A binder that lies against helices must cover their nonpolar side chains while accommodating the polar and charged groups between them. The largely helical site considered here, on a DUF86 domain-containing protein from Salinisphaera, poses this problem to a nanobody: leucine, isoleucine and alanine share the surface with glutamine, arginine and acidic residues. All structures and binding outcomes described here are computed predictions, and none comes from an experiment.

Target sequence: MTRRPETYIYDALQAANAIEAFVVGQGYADYQESALLRSAVERQFEIIGEALNRLRQLDVELFARVRGGRQAIGLRNILIHGYASVDDAIVWATLEQDLPLMQVDLETLIASNPSDQ

Starting nanobody: EVQLQASGGGFVQPGGSLRLSCAASGYTKRFAVMGWFRQAPGKEREFVSAIVTEGGGTTYYADSVKGRFTISRDNSKNTVYLQMNSLRAEDTATYYCAPAGLFAIFFGEAYSPYWGQGTQVTVSS

This is the structural model for those sequences.
């Protein structure tokens, strides 16, 4: 089955929105104390990185319009290997500082969806 | 509203030292990771150093400053410091403090809604 670029953009955006929903009303202290929340957030970052890696393989110019896309792929690779855990403070800081910028770019790309010609 | 105030800049000769401070003003949001960034005239703002402010206090440095700069935090004062030793002309820049995430620490991107005024460091004979 041939996947369209918009599918991967949507998958990444859905995972980013899931992180936002998971952490609503919560702070870093809650994140530190909940292995369940940490696992859920990390899983969504893995999904984001996988979706963006597939977007890069399919349409490198569209991928280049997503701020932090290369970095999200790198985070996925770190999380999957499991040998060197990323400090949970850094994952929290990333969802706080970096993820919103990526969400804006993904939303913009969805809104300008060329497949609806 | 949170403002981050960097201070401690000045003029120094090559090889000299300076210590920068970063303090929050107004209502303080606690950030899990705090960083130092710098911008020389005509260049993009770049990552310098970061510290995890809770837990183990892990530190990160850009390659260009490793071994010369030391980041630290005093939690009782909610203040982050950057000790800069063996300063070089290329360290001349406006220095800013801001929260930092993975993109800044591992990939060098510098985005923040919290950029304050910054503090000027000038290294010259």
């Amino acid at each position: 089955m041939t996947r369209r670029p918009e599918t991967y953009i949507y998958d990444a955006l859905q995972a980013a929105n899931a992180i936002e929903a998971f952490v609503v009303g919560q702070g870093y202290a809650d994140y530190q104390e909940s292995a369940l929340l940490r696992s859920a957030v990390e899983r969504q970052f893995e999904i984001i990185g996988e979706a963006l890696n597939r977007l890069r393989q399919l349409d490198v110019e569209l991928f280049a319009r997503v701020r932090g896309g290369r970095q999200a792929i790198g985070l996925r690779n770190i999380l999957i290997h499991g040998y060197a855990s990323v400090d949970d403070a850094i994952v929290w800081a990333t969802l706080e500082q970096d993820l919103p910028l990526m969400q804006v770019d993904l939303e913009t790309l969805i809104a300008s969806n060329p497949s609806d010609q | 509203e949170v403002q981050l105030q960097a201070s401690g800049g000045g003029f120094v000769q090559p090889g000299g030292s300076l210590r920068l401070s970063c303090a929050a003003s107004g209502y303080t949001k606690r950030f899990a990771v705090m960083g130092w960034f710098r911008q020389a005239p005509g260049k993009e703002r770049e990552f310098v150093s970061a510290i995890v402010t809770e837990g183990g206090g892990t530190t990160y440095y850009a390659d260009s400053v490793k071994g010369r700069f030391t980041i630290s935090r005093d939690n009782s004062k909610n203040t982050v410091y950057l000790q800069m030793n063996s300063l070089r002309a290329e360290d001349t820049a406006t220095y800013y403090c801001a929260p930092a995430g993975l993109f800044a620490i591992f990939f060098g991107e510098a985005y923040s809604p919290y950029w304050g005024q910054g503090t000027q460091v000038t290294v010259s004979s």

Numbering is sequential along each chain and follows no antibody scheme. Initially, binder Val33, Val52 and Tyr60 cover a patch formed by target Ala89, Ile90 and Ala93, while the CDR3 loop reaches from Ile90 across to Gln71. Each variant is made from, and compared with, the best design so far, called the template.

The first variant carries Gly101Pro in CDR3, and predicted affinity decreases sharply. The glycine lies just within reach of target Ala93, Thr94 and Asp98; with proline, no reliable bound arrangement emerges. The ring may crowd the helix or forbid a backbone shape that the loop needs. Gly101 stays.

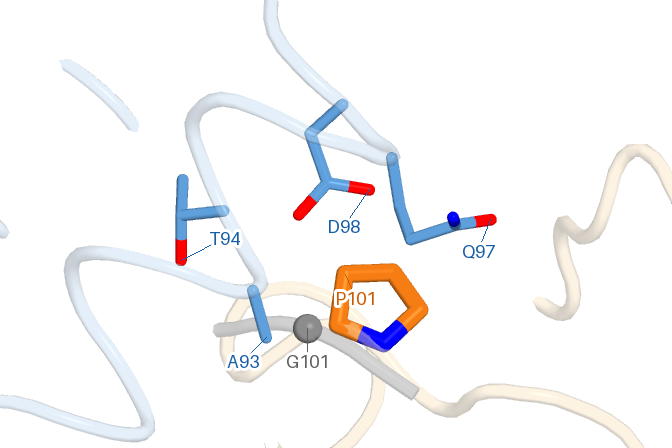
Gly101Pro laid onto the earlier pose near target Ala93, Thr94, Gln97 and Asp98, with the old side chain gray, the new one orange and target residues blue. Throughout, dashed lines are the polar contacts of just the one model drawn; some don't hold up in repeat predictions, and the text doesn't count them.

With Leu102Phe/Phe103Tyr, predicted affinity increases. Binder Phe102 keeps the leucine's contacts with target Leu75 and Ile90 and its backbone hydrogen bond to Thr94, and adds packing against Gly74, Ile78 and Thr94. Binder Tyr103 trades target Met102 for Thr94 and gains a backbone hydrogen bond to Asp98. Fuller coverage of the nonpolar surface plausibly contributes, though neither change can be credited alone. This variant becomes the template.

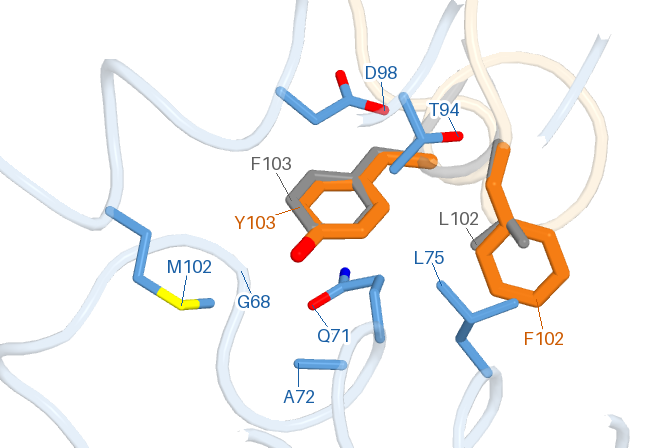
Leu102Phe/Phe103Tyr among target residues including Gln71, Leu75, Thr94 and Asp98.

Tyr103Leu/Tyr111Gln is expected to hurt greatly. Leucine at 103 retains target Gln71 but loses Gly68, Thr94 and Asp98, including the backbone hydrogen bond. Either residue at 111 rests against target Leu101, so suspicion falls mainly on position 103. Neither change is kept.

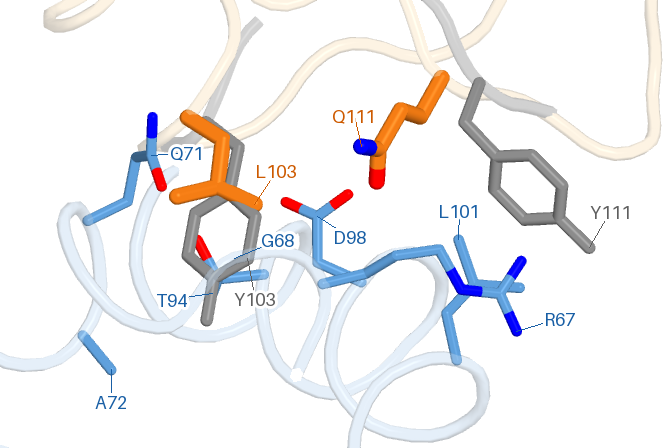
Tyr103Leu/Tyr111Gln near target Gly68, Gln71, Thr94, Asp98 and Leu101.

Phe107Tyr gives higher predicted affinity and enters the template. Both rings lie against target Arg70 and Gln71, so the contacts do not explain the gain. A hydroxyl may suit these polar neighbours and the surrounding water better than a bare ring edge does.

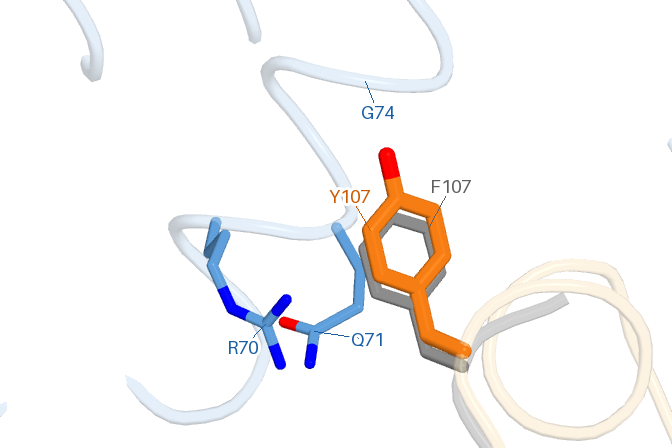
Phe107Tyr beside target Arg70, Gln71 and Gly74.

When Tyr103Leu is made alone, predicted affinity is much lower. The tyrosine spans target Gly68, Gln71, Ala72, Thr94 and Asp98, whereas leucine reaches only Gln71. Neighbouring binder Phe102 picks up Gln71 but loses its backbone hydrogen bond to Thr94, suggesting that the ring at 103 helps seat this stretch of loop. Tyr103 is retained.

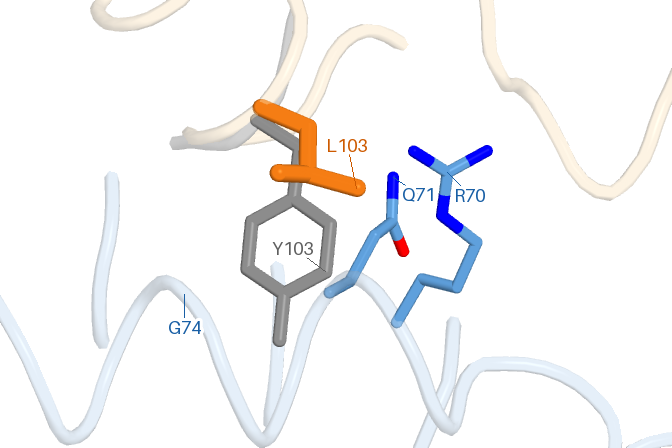
Tyr103Leu, with the old binder laid onto the new pose, near target Arg70, Gln71 and Gly74.

Gly101Pro, made on the present template, again lowers predicted affinity steeply. Glycine skims target Ile90, Ala93, Thr94 and Asp98, and the proline variant cannot be placed with confidence. The altered rings nearby evidently do not compensate, and glycine remains.

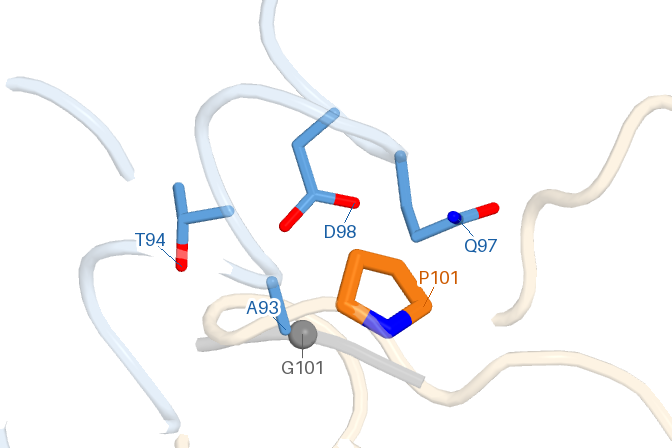
Gly101Pro superimposed on the earlier pose, beside target Ala93, Thr94, Gln97 and Asp98.

In CDR1, Phe31Ile leaves predicted affinity about the same. The phenylalanine only grazes target Glu96 and Gln97, and isoleucine makes no lasting contact, although binder Tyr103 gains target Met102. The ring at 31 appears to contribute little, and the template stands.

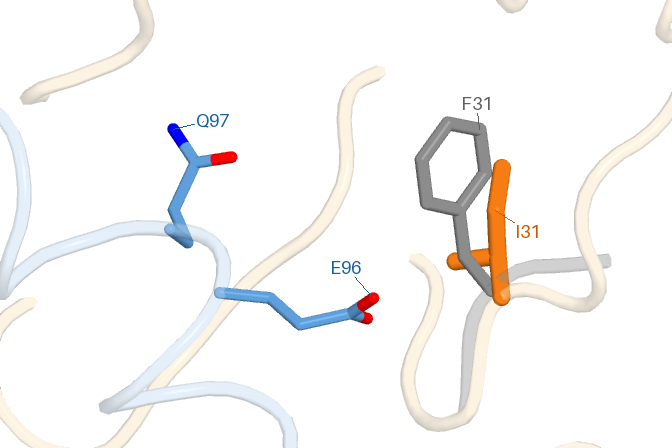
Phe31Ile near target Glu96 and Gln97.

For Lys29Arg/Phe102Leu/Tyr107Phe, predicted affinity decreases greatly. Arginine fails to keep the lysine's salt bridge to target Glu96, Leu102 gives up target Gly74 and Ile78 and a backbone hydrogen bond to Asp98, and Phe107 exchanges target Arg70 for Gly74. Binder Tyr103 also loses its bond to Asp98, and binder Tyr111 leaves target Leu101. With losses so widespread, no single change can be blamed, and all are discarded.

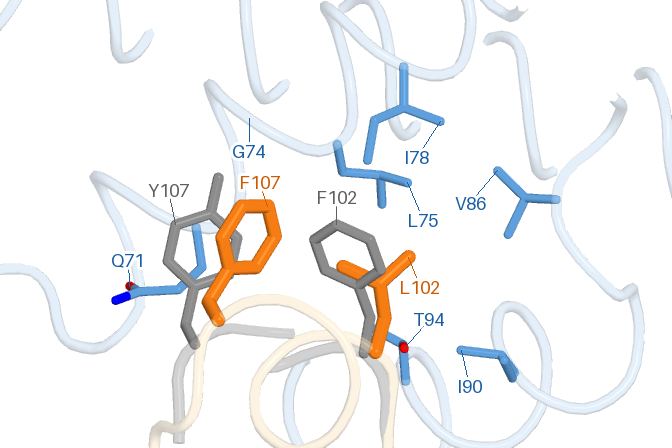
Phe102Leu/Tyr107Phe among target Gln71, Gly74, Leu75, Ile78, Ile90 and Thr94.

Tyr114Leu is expected to make little difference. The tyrosine merely brushes target Gln97, and leucine has no consistent partner, as befits a position at the margin of the interface. The change is not adopted.

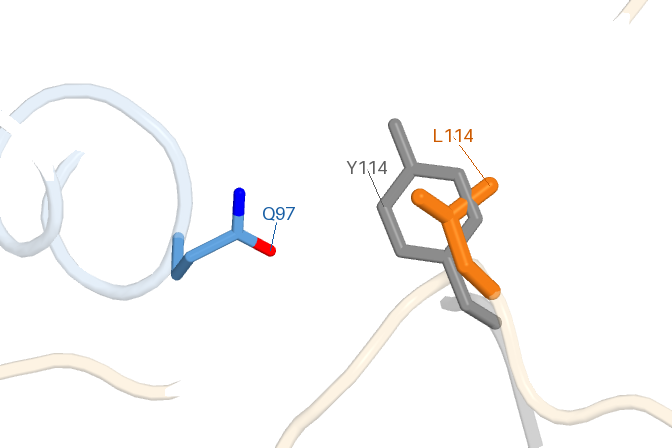
Tyr114Leu beside target Gln97.

With Tyr107Val, predicted affinity is far lower. Valine still touches target Gln71 but no longer reaches Arg70. A short, branched side chain probably cannot cover these long polar residues as a flat ring does, and the template keeps Tyr107.

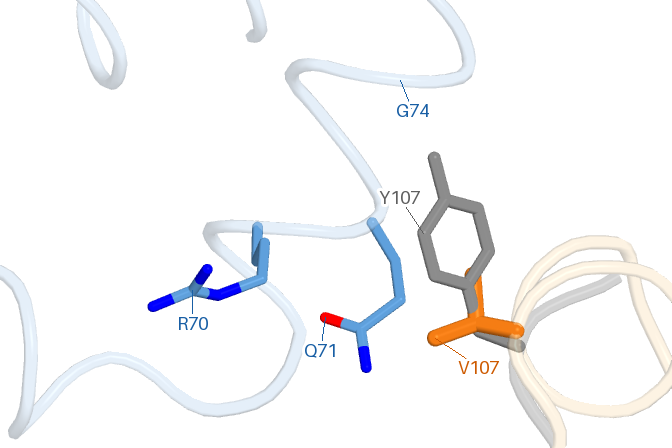
Tyr107Val near target Arg70, Gln71 and Gly74.

Tyr111Arg is expected to help, and it is carried forward. The side chain moves from target Leu101 to Arg67, while binder Tyr103 gains target Met102. Two arginines cannot form a salt bridge, but their flat guanidinium groups can stack and their aliphatic stems can pack together, which may account for the gain despite the like charges.

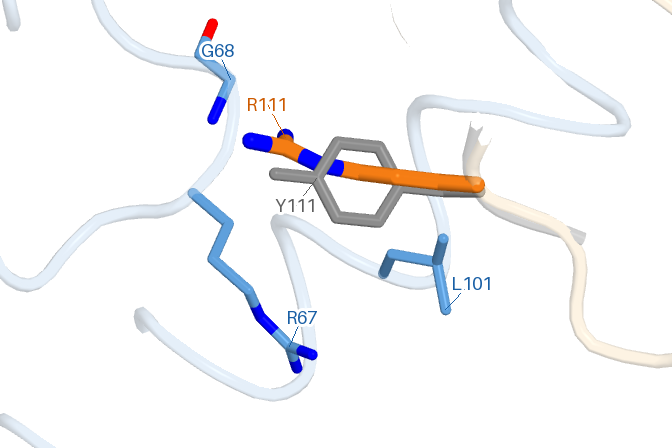
Tyr111Arg with target Arg67, Gly68 and Leu101.

Phe31Tyr/Phe102Ser/Phe106Leu brings a large decrease in predicted affinity. Serine at 102 hydrogen bonds to target Thr94 but abandons the ring's packing on Gly74, Leu75, Ile78, Val86 and Ile90. Binder Val33 also loses target Ile90, and binder Tyr103 loses target Met102. Since position 31 stays marginal and binder Leu106 still meets Ile90, the serine is the likeliest cause, though it is not tested alone. The variant is set aside.

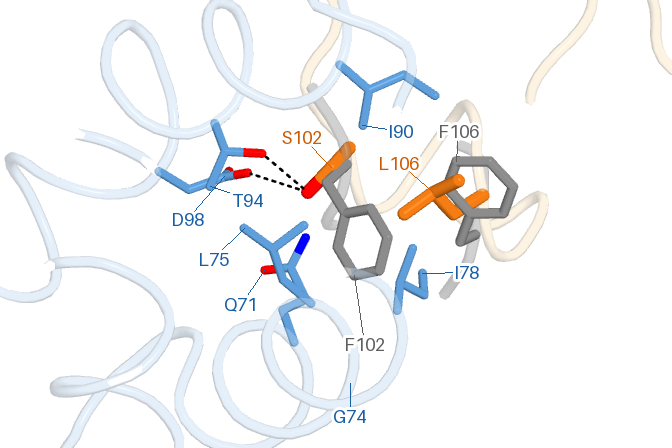
Phe102Ser/Phe106Leu among target Gly74, Leu75, Ile78, Ile90 and Thr94.

Ala100Val/Tyr107Phe is expected to hurt severely, and the template is unchanged. The contacts offer no explanation: position 100 still lightly touches target Ala93 and Gln97, and position 107 still lies on Gln71. Losing the hydroxyl fits the earlier preference for tyrosine, but extra bulk beside binder Gly101 may also matter.

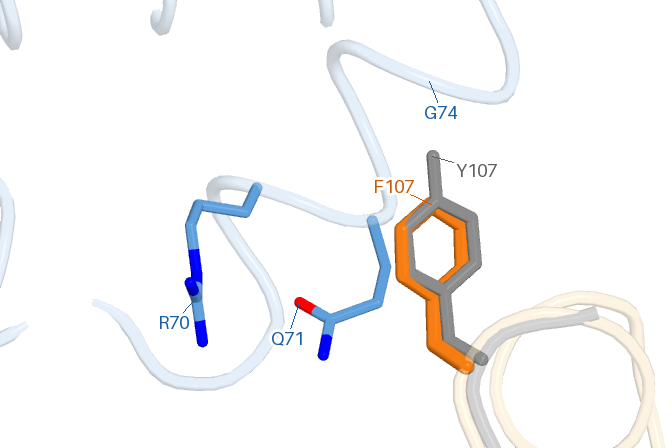
Tyr107Phe beside target Arg70, Gln71 and Gly74.

With Glu54Ala/Glu109Asp/Tyr114Gln, predicted affinity is higher, and all three changes join the template. Alanine in CDR2 largely withdraws from target Tyr28, aspartate keeps the hydrogen bond to target Gln71 without the glutamate's packing, and position 114 has no stable contact before or after. No new contact explains the gain. Shorter side chains may cost less to immobilize, but the contributions cannot be separated.

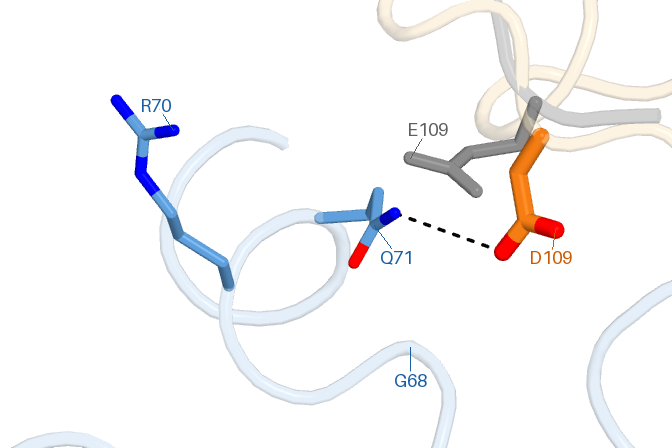
Glu109Asp near target Gly68, Arg70 and Gln71.

After Arg111Leu, predicted affinity decreases. Leucine gives up the packing against target Arg67 and only just reaches Leu101. It seems too short to engage either neighbour well, and arginine stays.

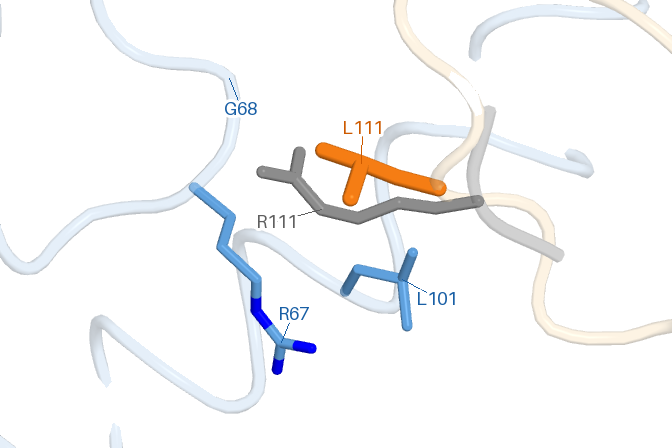
Arg111Leu with target Arg67, Gly68 and Leu101.

Lys29His leaves predicted affinity essentially level, although the salt bridge to target Glu96 dwindles to a glancing contact. Ion pairs at an interface edge often yield little net energy because water solvates the separated charges well, and that may apply here. The template retains lysine.

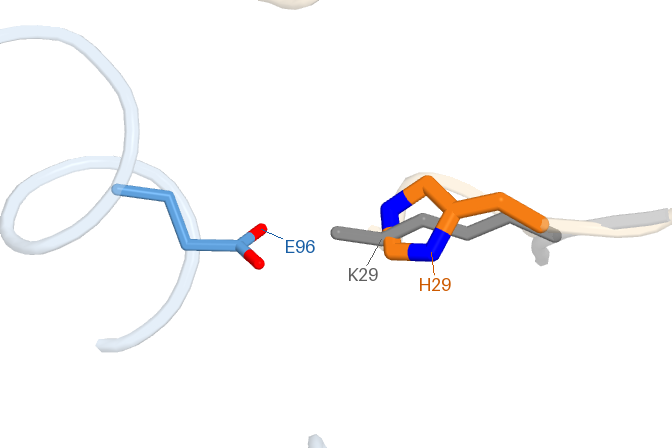
Lys29His beside target Glu96.

Asp109Thr is expected neither to help nor to hurt appreciably, and is not taken up. Threonine preserves the hydrogen bond to target Gln71, while binder Phe106 loses contact with target Ile90. A negative charge at 109 thus appears unnecessary for pairing with the neutral amide.

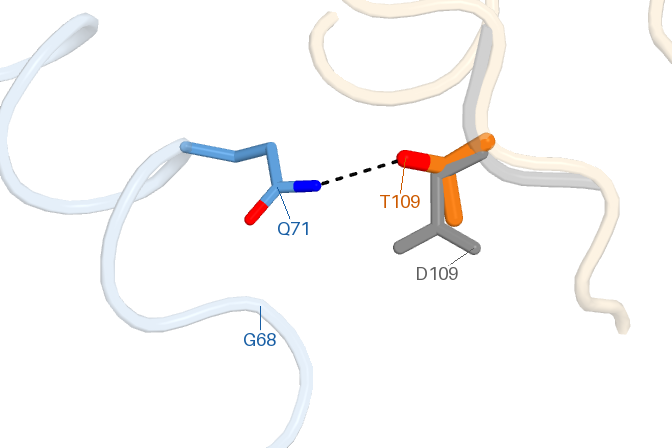
Asp109Thr near target Gly68 and Gln71.

With Pro99His, predicted affinity is lower. Histidine keeps the proline's contact with target Gln97 and adds packing and a hydrogen bond to Glu96, while binder Ser112 and Pro113 also engage Gln97. These added contacts do not explain the decrease. Proline may hold the base of CDR3 in a useful shape, and it remains.

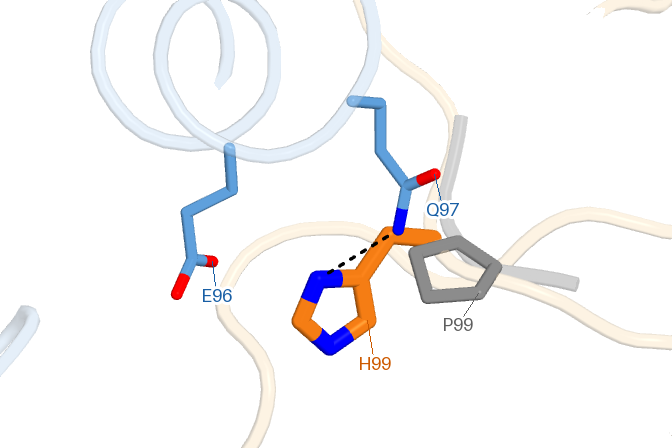
Pro99His beside target Glu96 and Gln97.

The best design overall carries Glu54Ala/Leu102Phe/Phe103Tyr/Phe107Tyr/Glu109Asp/Tyr111Arg/Tyr114Gln. Its predicted affinity is much higher than that of the starting nanobody, and its interface is modelled with confidence.

Final sequence: EVQLQASGGGFVQPGGSLRLSCAASGYTKRFAVMGWFRQAPGKEREFVSAIVTAGGGTTYYADSVKGRFTISRDNSKNTVYLQMNSLRAEDTATYYCAPAGFYAIFYGDARSPQWGQGTQVTVSS

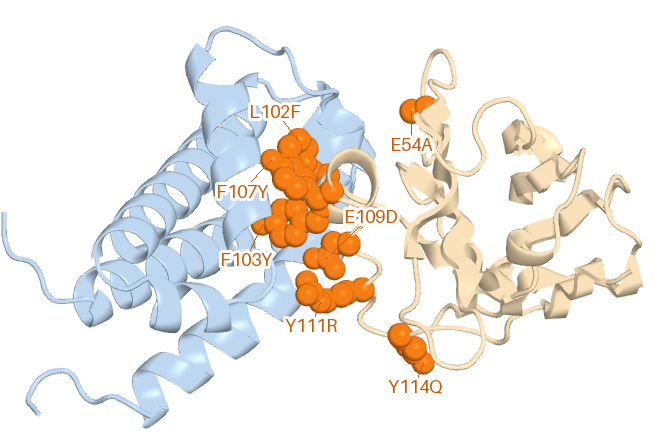
The whole final complex, with the target pale blue, the binder pale orange and side chains that differ from the start as orange spheres.

Against this target, the predictions favor an interface carried by aromatic residues in CDR3. Binder Phe102 covers the nonpolar patch of target Leu75, Ile78 and Ile90, and binder Tyr103 bridges from Gln71 to Asp98, with backbone hydrogen bonds to Thr94 and Asp98 securing the pair. Binder Val33, Tyr60, Ile105 and Phe106 complete the packing around target Ile90. Along the polar edge, the preferred residues are tyrosine at 107 and a small hydrogen-bonding side chain at 109, both facing target Gln71, and arginine at 111 against target Arg67.

The predictions also favor keeping binder Pro99 and Gly101, probably for loop shape, whereas positions 29, 31 and 114 tolerate the single changes tried. They argue against proline at 101, histidine at 99, smaller aliphatic residues at 103, 107 or 111 and, less directly, removing the ring at 102.